# Tuning a nanobody against a DUF2294 protein

The target is a DUF2294 domain-containing protein from Eubacteriales, possibly a single domain of the full protein.

Target sequence: MQIGEFKQEIIRVNNKVNIEVFGQGLKSQRVEIFQDKILIIAHNNRVKMLSMVERTDNITSKIMDIALIMEFKDRFITAMEEHLGIKVLTHLKDYDPKSEISASVSILEKPVEELLPTIIVKK

The binding site is largely helical. Met49, Leu50, Met52, Val53, Ile63, Met64 and Ala67 form a hydrophobic surface, with the charged Lys48, Glu71 and Arg75 nearby. Beside it, Ile19 leads into a loop containing Gly23, Gln24 and Gly25.

The binder is a nanobody that meets this site with its framework and all three CDR loops. Residues are numbered sequentially along each chain, without an antibody numbering scheme.

Starting nanobody: QVQLQESGGGLEQAGDSLRLSCAASGLTSSTYQGGWFRQAPGKEREFVAYISGSGRITYYTNSVKGRFTISRDNAKNTVYLQMNSLKPEDTAVYYCARDIYDEDNDDGESALYWGQGTQVTVSS

The predicted pose of the binder on its target:
């Protein structure tokens, strides 16, 4: 698999997990690969229902944001293994609702260049 | 055209139970987040209960926690609110809400839909 194909598969997986967890697709994604790290910066619109919760219970909406991120982390790790056969050691993610920017770093077992020859896209 | 219809509201006594239903029609194969909000006379519409797109995460406003349960049945396209140990303070119009994503949507954005509301009245 070439690096460009790999980035596209990461984008597809990340968007699928975002839909499953946040109930919406990502507006944009940028994937950068640095050795054994995958960095993703994305625009994730604020979940409209959470904005409604925030109006009367700001603290609860923040706790709900954190819970969604925790579920995302677990699902992303599973999806990378199921779809690409890649073991992700950890997925570090944060989201800023004001800017609607999400950022994540996935730590892999070894550099992506060593993984590329063995990657088989699973459907 | 997505439409949400609440049902199951009525007049109850304190301590009774009631189950609200929110049926959706016009859905295409899509993922959603579900919620219940309520509005008492002279007050703002307030959050009651939330269920995430995966169904794994639920949250409740403090005044109903431990008494109300949100759930969903995907086969029936229905979200429920089980209301136990009703109190006079629970008297309100209850609105269901869904934040619905359609994969065929060009902008990838979800849309927030509301039901018409169902009255719940709890006498002391």
């Amino acid at each position: 698999m070439q690096i460009g194909e790999f980035k596209q598969e990461i984008i597809r997986v990340n968007n699928k997990v975002n839909i499953e967890v946040f109930g919406q697709g990502l507006k944009s994604q940028r994937v950068e690969i640095f050795q054994d790290k995958i960095l993703i910066i994305a625009h994730n619109n604020r979940v409209k229902m959470l904005s409604m919760v925030e109006r009367t219970d700001n603290i609860t909406s923040k706790i709900m944001d954190i819970a969604l991120i925790m579920e995302f982390k677990d699902r992303f790790i599973t999806a990378m293994e199921e779809h690409l056969g890649i073991k992700v050691l950890t997925h570090l993610k944060d989201y800023d609702p004001k800017s609607e920017i999400s950022a994540s770093v996935s730590i892999l077992e070894k550099p992506v260049e060593e993984l590329l020859p063995t990657i088989i896209v699973k459907k | 055209q997505v439409q949400l219809q609440e049902s199951g509201g009525g007049l109850e006594q304190a301590g009774d139970s009631l189950r609200l239903s929110c049926a959706a029609s016009g859905l295409t194969s899509s993922t959603y987040q579900g919620g219940w909000f309520r509005q008492a006379p002279g007050k703002e519409r307030e959050f009651v209960a939330y269920i995430s797109g995966s169904g794994r995460i639920t949250y409740y406003t403090n005044s109903v926690k431990g008494r109300f349960t949100i759930s969903r049945d995907n086969a029936k396209n229905t979200v429920y609110l089980q209301m136990n140990s009703l109190k006079p303070e629970d008297t309100a119009v209850y609105y269901c809400a869904r934040d619905i994503y359609d994969e065929d949507n060009d902008d990838g954005e979800s849309a927030l839909y509301w039901g018409q509301g169902t009255q719940v009245t709890v006498s002391s």

All structures and binding effects here come from computer prediction, not from experiments. Mutations are always in the nanobody, and each round is built on and compared with the best design so far.

## Round 1: G35E/E109P/S110D

G35E/E109P/S110D is predicted to bind far more weakly, and the starting design stays. In the original CDR3, Glu109 forms a salt bridge with the target's Lys48, while Ser110 hydrogen-bonds to the target's Gln24 and, through its backbone, to Lys48. The mutant cannot be placed reliably, so its contacts offer no explanation. Proline may distort the loop, or glutamate may fit poorly at position 35, near the target's Met49.

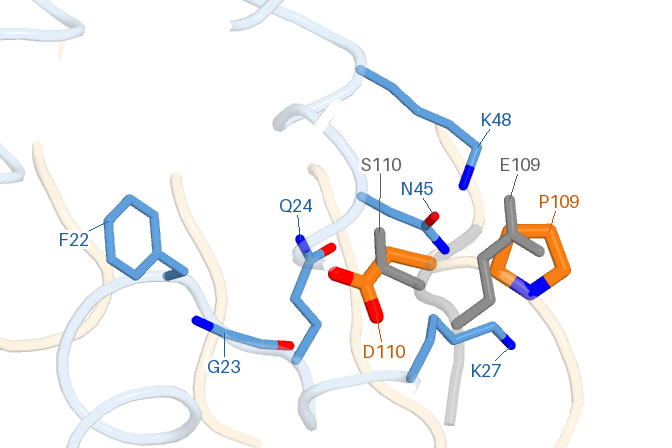
S110D and E109P near the target's Gln24 and Lys48, with old side chains in gray, new ones in orange and target residues in blue. Each close-up shows one of several predicted models, with close polar atoms joined by dashes; a bond that most other predictions lack is treated as absent in the text.

## Round 2: G34L/G35P/I57V

G34L/G35P/I57V ranks worse and is dropped. In CDR2, Ile57 rests against the target's Ala67, Leu68 and Glu71, whereas the shorter valine meets Ala67 and Met70. In CDR1, Pro35 reaches the target's Met49, but Leu34 finds no lasting partner. The nanobody's Gln33, Glu46 and Phe47 also lose contacts, suggesting that the docking shifts as a whole.

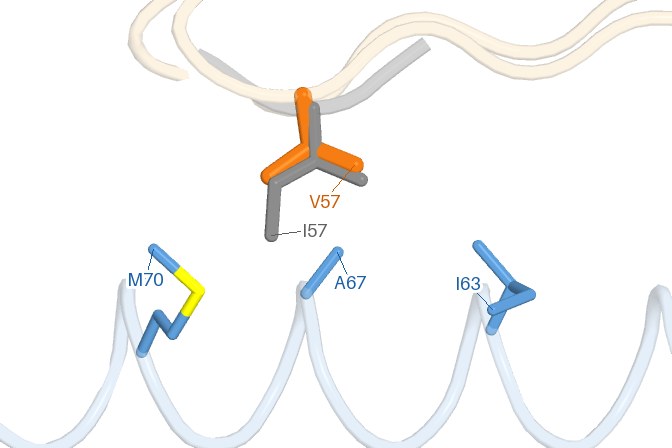
I57V near the target's Ile63, Ala67 and Met70, with the old binder overlaid on the new pose.

## Round 3: Y50M/I57R

Y50M/I57R is expected to leave affinity about the same, so it is not kept. Methionine at CDR2 position 50 covers the same target residues as tyrosine: Met49, Leu50 and Met64. Arg57 still leans on the target's Ala67 and adds a salt bridge to Glu71. Both replacements have long nonpolar stretches, which may let them stand in for the originals.

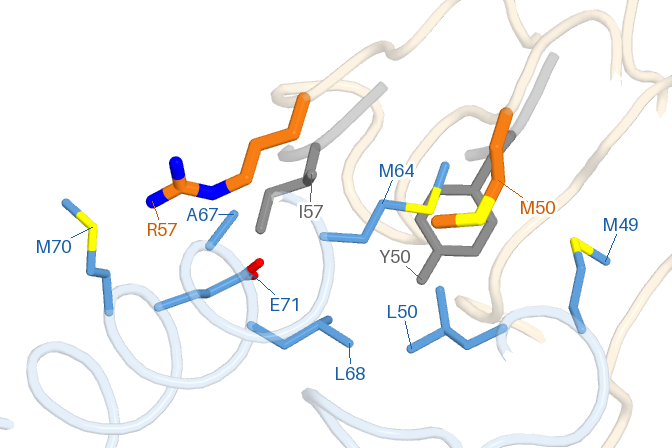
Y50M and I57R beside the target's Met49, Leu50, Met64, Ala67 and Glu71.

## Round 4: S54K/Y101Q/S110A

With S54K/Y101Q/S110A, predicted binding hardly changes, and the starting design remains. Lys54 gives up serine's hydrogen bonds to the target's Glu20 and Glu71. In CDR3, Gln101 trades tyrosine's packing on the target's Ile19, Gly23 and Gln24 for a hydrogen bond to the Gly25 backbone. Ala110 holds the target's Gln24 and Lys48 through its own backbone, so the serine hydroxyl appears dispensable here.

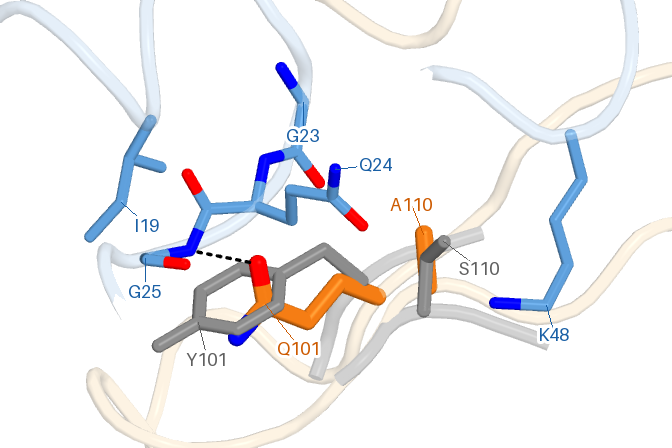
Y101Q and S110A with the target's Ile19, Gly23, Gln24, Gly25 and Lys48.

## Round 5: Q33N/S54T/G108N

Q33N/S54T/G108N is expected to enhance affinity and becomes the best design so far. Thr54 keeps serine's hydrogen bond to the target's Glu71 and, with its extra methyl group, now nestles against Glu71 and Arg75. The backbone bond to Glu20 goes, however, and Asn33 and Asn108 lose their predecessors' hydrogen bonds to the target's Phe22 and Gly25. Threonine's packing may help, but the contacts do not clearly account for the gain.

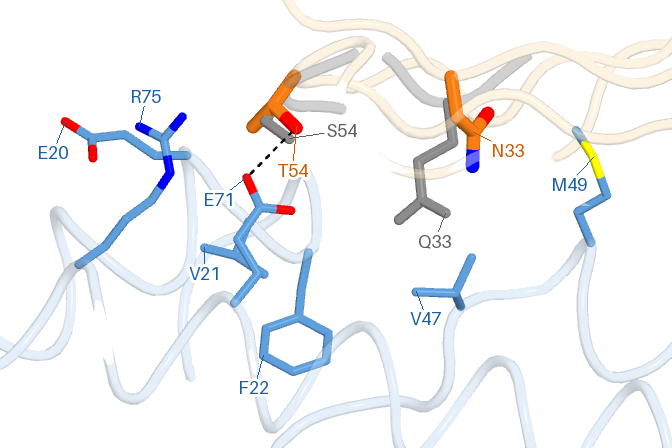
S54T and Q33N near the target's Glu20, Phe22, Met49, Glu71 and Arg75.

## Round 6: Y59N/D99H

Y59N/D99H is predicted to bind more weakly and is set aside. Tyr59 in CDR2 spans the target's Ile63, Met64 and Ala67, while the smaller, polar asparagine reaches only Met64. In CDR3, Asp99 lies against the target's Lys48 and Met49 and hydrogen-bonds to the Met49 backbone; histidine touches Val47 instead. Either the reduced hydrophobic cover or the missing acid could be responsible.

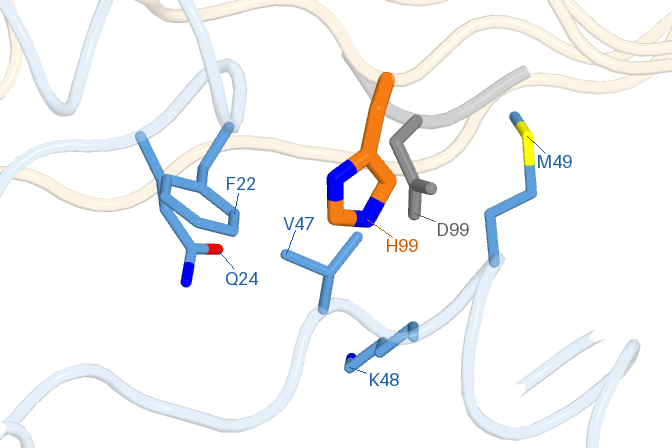
D99H beside the target's Val47, Lys48 and Met49.

## Round 7: G34V/R56N

G34V/R56N is expected to reduce affinity, so neither mutation stays. Arg56 in CDR2 forms a salt bridge with the target's Glu71, although it also sits near the like-charged Arg75. Asparagine removes both charge interactions and hydrogen-bonds to Glu71, perhaps a poor trade. Val34 only grazes the target's Met49, as glycine does, so any cost there may arise within the nanobody.

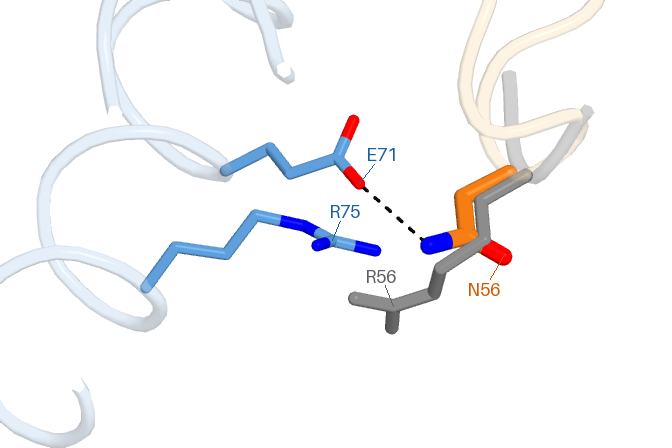
R56N next to the target's Glu71 and Arg75.

## Round 8: G35T/Y101K/L112N

G35T/Y101K/L112N ranks far worse and is discarded. Lys101 scarcely reaches the target's Gly23, leaving Ile19 and Gln24 without the tyrosine ring. At CDR3 position 112, leucine contacts the target's Lys48 and Met49, but asparagine keeps only Lys48. Thr35 moves against Met49, while the nanobody's Tyr50 loses touch with it. Replacing nonpolar surfaces with polar groups probably contributes to the drop.

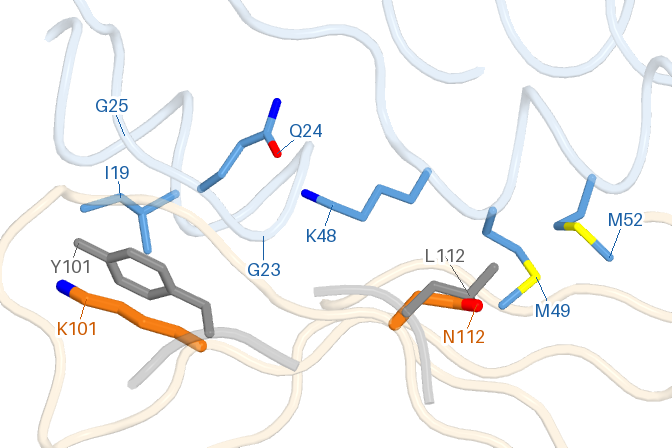
Y101K and L112N with the target's Ile19, Gly23, Gln24, Lys48 and Met49.

## Round 9: R98L/A111T

R98L/A111T is predicted to bind more tightly, and both mutations are carried forward. Neither CDR3 position does much directly: residue 98 just brushes the target's Met49 before and after, and Thr111 loses alanine's faint contact with Lys48. Elsewhere, the nanobody's Asn108 and Ser110 gain hydrogen bonds to the target's Asn15 and Lys48, respectively, though Asp99 loses its bond to Met49. The pair may reshape CDR3, and removing arginine's charge near Lys48 could also help.

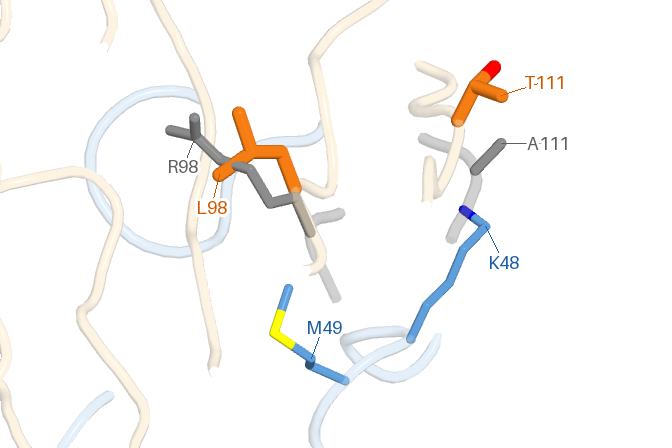
R98L and A111T near the target's Lys48 and Met49.

## Round 10: D99G

D99G ranks worse and is not retained. Asp99 sits against the target's Lys48, where a negative charge is a natural fit, while glycine makes only a glancing contact with Met49. Farther along CDR3, Asp107 and Asn108 lose hydrogen bonds to the target's Lys27 and Asn15. This lone mutation ties the loss to position 99, and suggests that aspartate also steadies the loop.

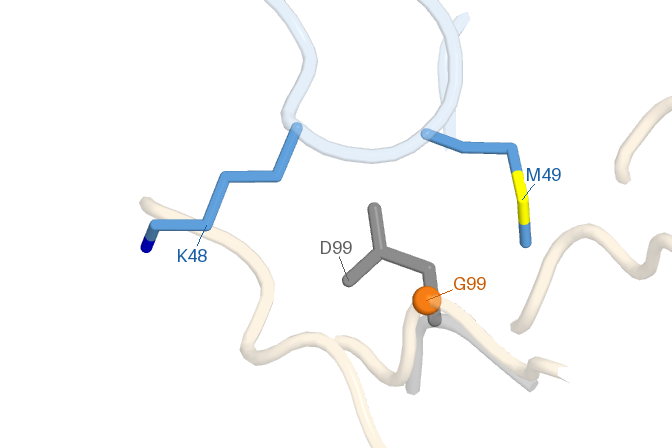
D99G beside the target's Lys48 and Met49.

## Round 11: N33D/Y50N

N33D/Y50N is expected to reduce affinity sharply and is dropped. Asn50 retains only the target's Met64, abandoning Met49 and Leu50. Asp33 remains peripheral but brings a charge near the target's nonpolar Val47 and Met49. Since methionine at position 50 is tolerated in round 3, the trouble there is plausibly lost hydrophobic reach rather than the missing ring.

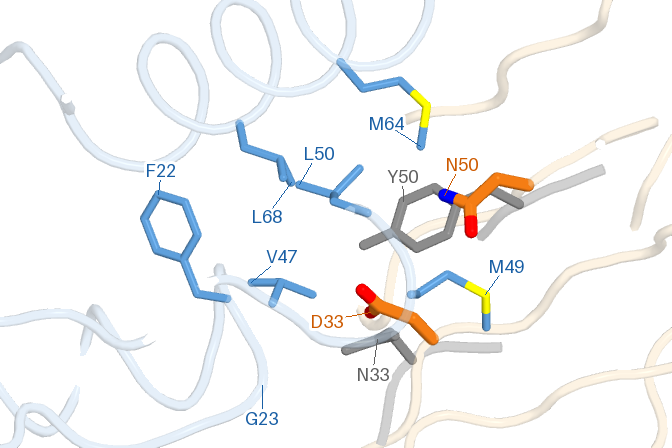
Y50N and N33D with the target's Val47, Met49, Leu50 and Met64.

## Round 12: G34F/Y50E/S52L

For G34F/Y50E/S52L, predicted binding is much weaker, and the round 9 design stands. Glu50 reaches the target's Met49 and Met64 but misses Leu50, and it puts a charge on a greasy surface. Phe34 adds bulk with almost no target contact. Leu52 in CDR2 packs against the target's Leu68, which serine only skims, yet the nanobody's Thr54 and Ile57 let go of Glu71 and Ala67. The larger residue may push the loop away.

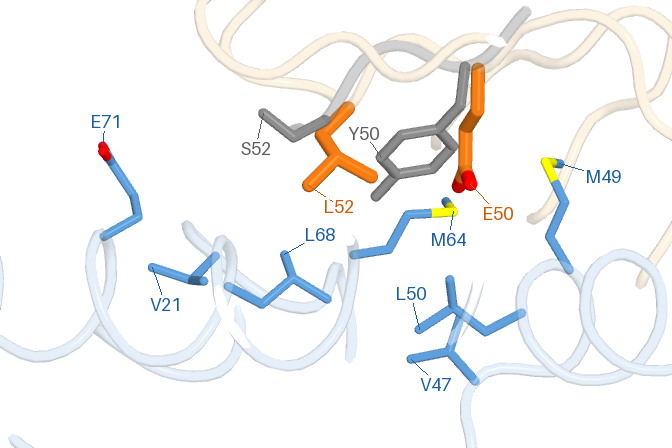
Y50E and S52L near the target's Met49, Leu50, Met64, Leu68 and Glu71.

## Round 13: G53A

G53A ranks better and becomes the best design so far. Like glycine, the CDR2 alanine lightly touches the target's Glu20 and Val21, and it now brushes Gly23 too. The nanobody's Thr31 also settles against Gly23. These small contact changes explain little, but the added methyl may fill a gap or stiffen the loop.

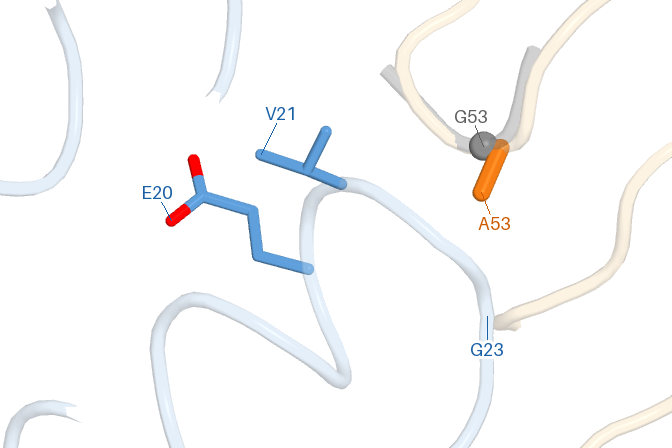
G53A beside the target's Glu20, Val21 and Gly23.

## Round 14: S52Y/Y101D

S52Y/Y101D is predicted to bind far more weakly and is left behind. Asp101 has no persistent contact where tyrosine covers the target's Ile19, Gly23 and Gln24. Tyr52 meets the target's Leu68, while the nanobody's Thr54 and Arg56 lose contacts with Glu71. This echoes round 12 and again suggests that bulk at position 52 displaces CDR2.

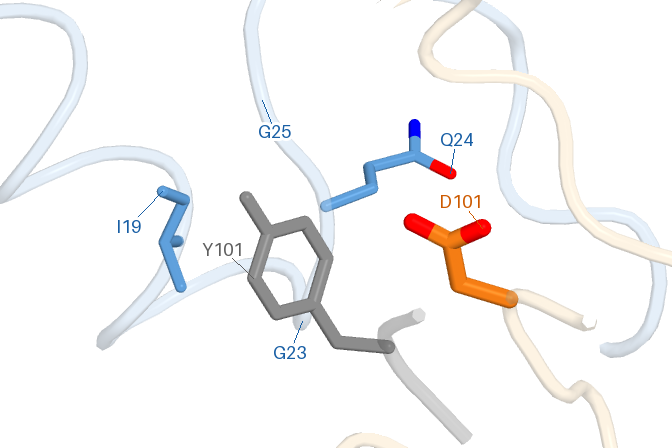
Y101D with the target's Ile19, Gly23, Gln24 and Gly25.

## Round 15: G34R/I57N

G34R/I57N ranks much worse, so the round 13 design stays. Asn57 exchanges isoleucine's packing on the target's Ala67 for a hydrogen bond to Glu71; the tolerated arginine of round 3 keeps that packing. Arg34 hardly contacts the target, yet distant CDR3 residues lose bonds to the target's Asn15, Gly25 and Lys27. A large side chain at position 34 may disturb the nanobody's own structure.

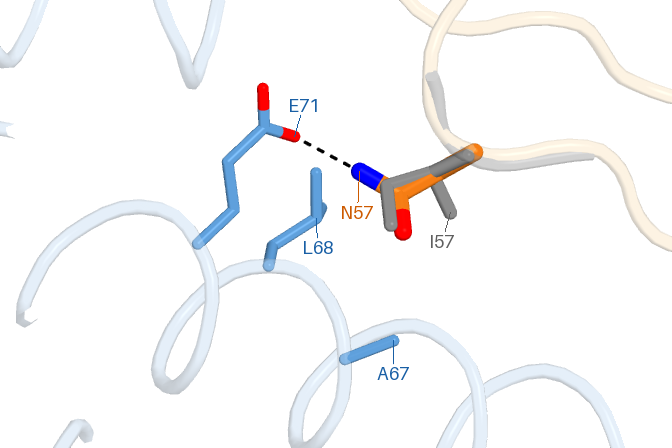
I57N near the target's Ala67, Leu68 and Glu71.

## Round 16: G34A/T54S/N108G

G34A/T54S/N108G leaves predicted affinity essentially unchanged and is not adopted. Ser54 regains the backbone bond to the target's Glu20 and keeps the bond to Glu71. Gly108 preserves the backbone bond that asparagine now makes with the target's Gly25, but loses those to Asn15 and Leu26. Ala34 stays marginal. Undoing two round 5 mutations costs little in this combination, so neither seems essential.

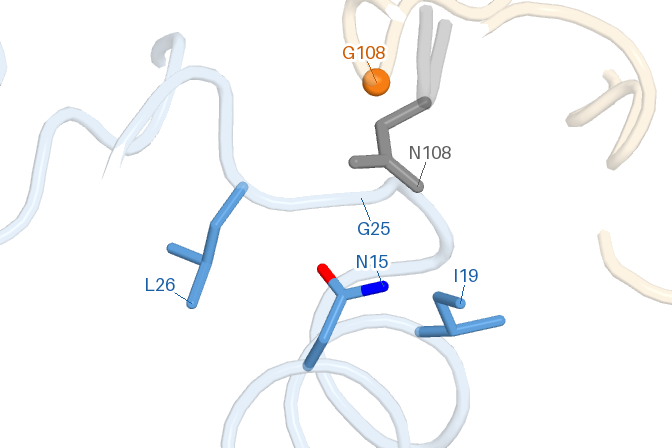
N108G beside the target's Asn15, Ile19, Gly25 and Leu26.

## The best design

The round 13 design is the overall best. It carries Q33N/G53A/S54T/R98L/G108N/A111T and is predicted to bind far more tightly than the start, with a confidently modelled interface.

Final nanobody: QVQLQESGGGLEQAGDSLRLSCAASGLTSSTYNGGWFRQAPGKEREFVAYISATGRITYYTNSVKGRFTISRDNAKNTVYLQMNSLKPEDTAVYYCALDIYDEDNDDNESTLYWGQGTQVTVSS

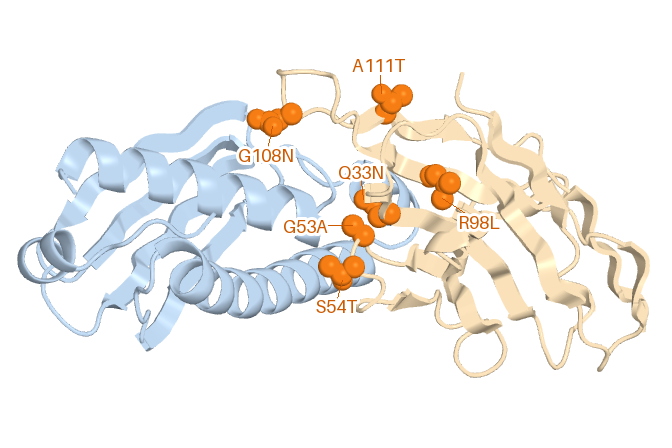
The final complex, with the target in pale blue, the binder in pale orange and side chains that differ from the start as orange spheres.

## What this target wants from a binder

The predictions favor broad nonpolar cover of the target's helices. Binder position 50 suits tyrosine or methionine against Met49, Leu50 and Met64. Position 57 suits isoleucine or arginine against Ala67, and Tyr59 spans Ile63, Met64 and Ala67. The binder's Leu112 and framework residues Phe37, Phe47 and Trp114 complete this surface, though the last three were never varied.

Around it, the predictions favor polar partners: threonine or serine at binder position 54 and Arg56 facing the target's Glu71, and Asp99 facing Lys48. The binder's Tyr101 covers the target's Ile19, Gly23 and Gln24, with glutamine apparently tolerated, while binder residues 107 to 110 bond to the target's Gln24 to Lys27 stretch and Lys48. Residues with little direct contact matter too, as Ala53 and the Leu98/Thr111 pair show.

The predictions disfavor anything larger than alanine at binder position 34, replacing Gly35, bulk at 52, asparagine or glutamate at 50, asparagine at 57, 59 or 112, and a charge at 101. These warnings come from combined mutations, so they are patterns rather than isolated effects; only the benefit of G53A and the cost of D99G are predicted individually.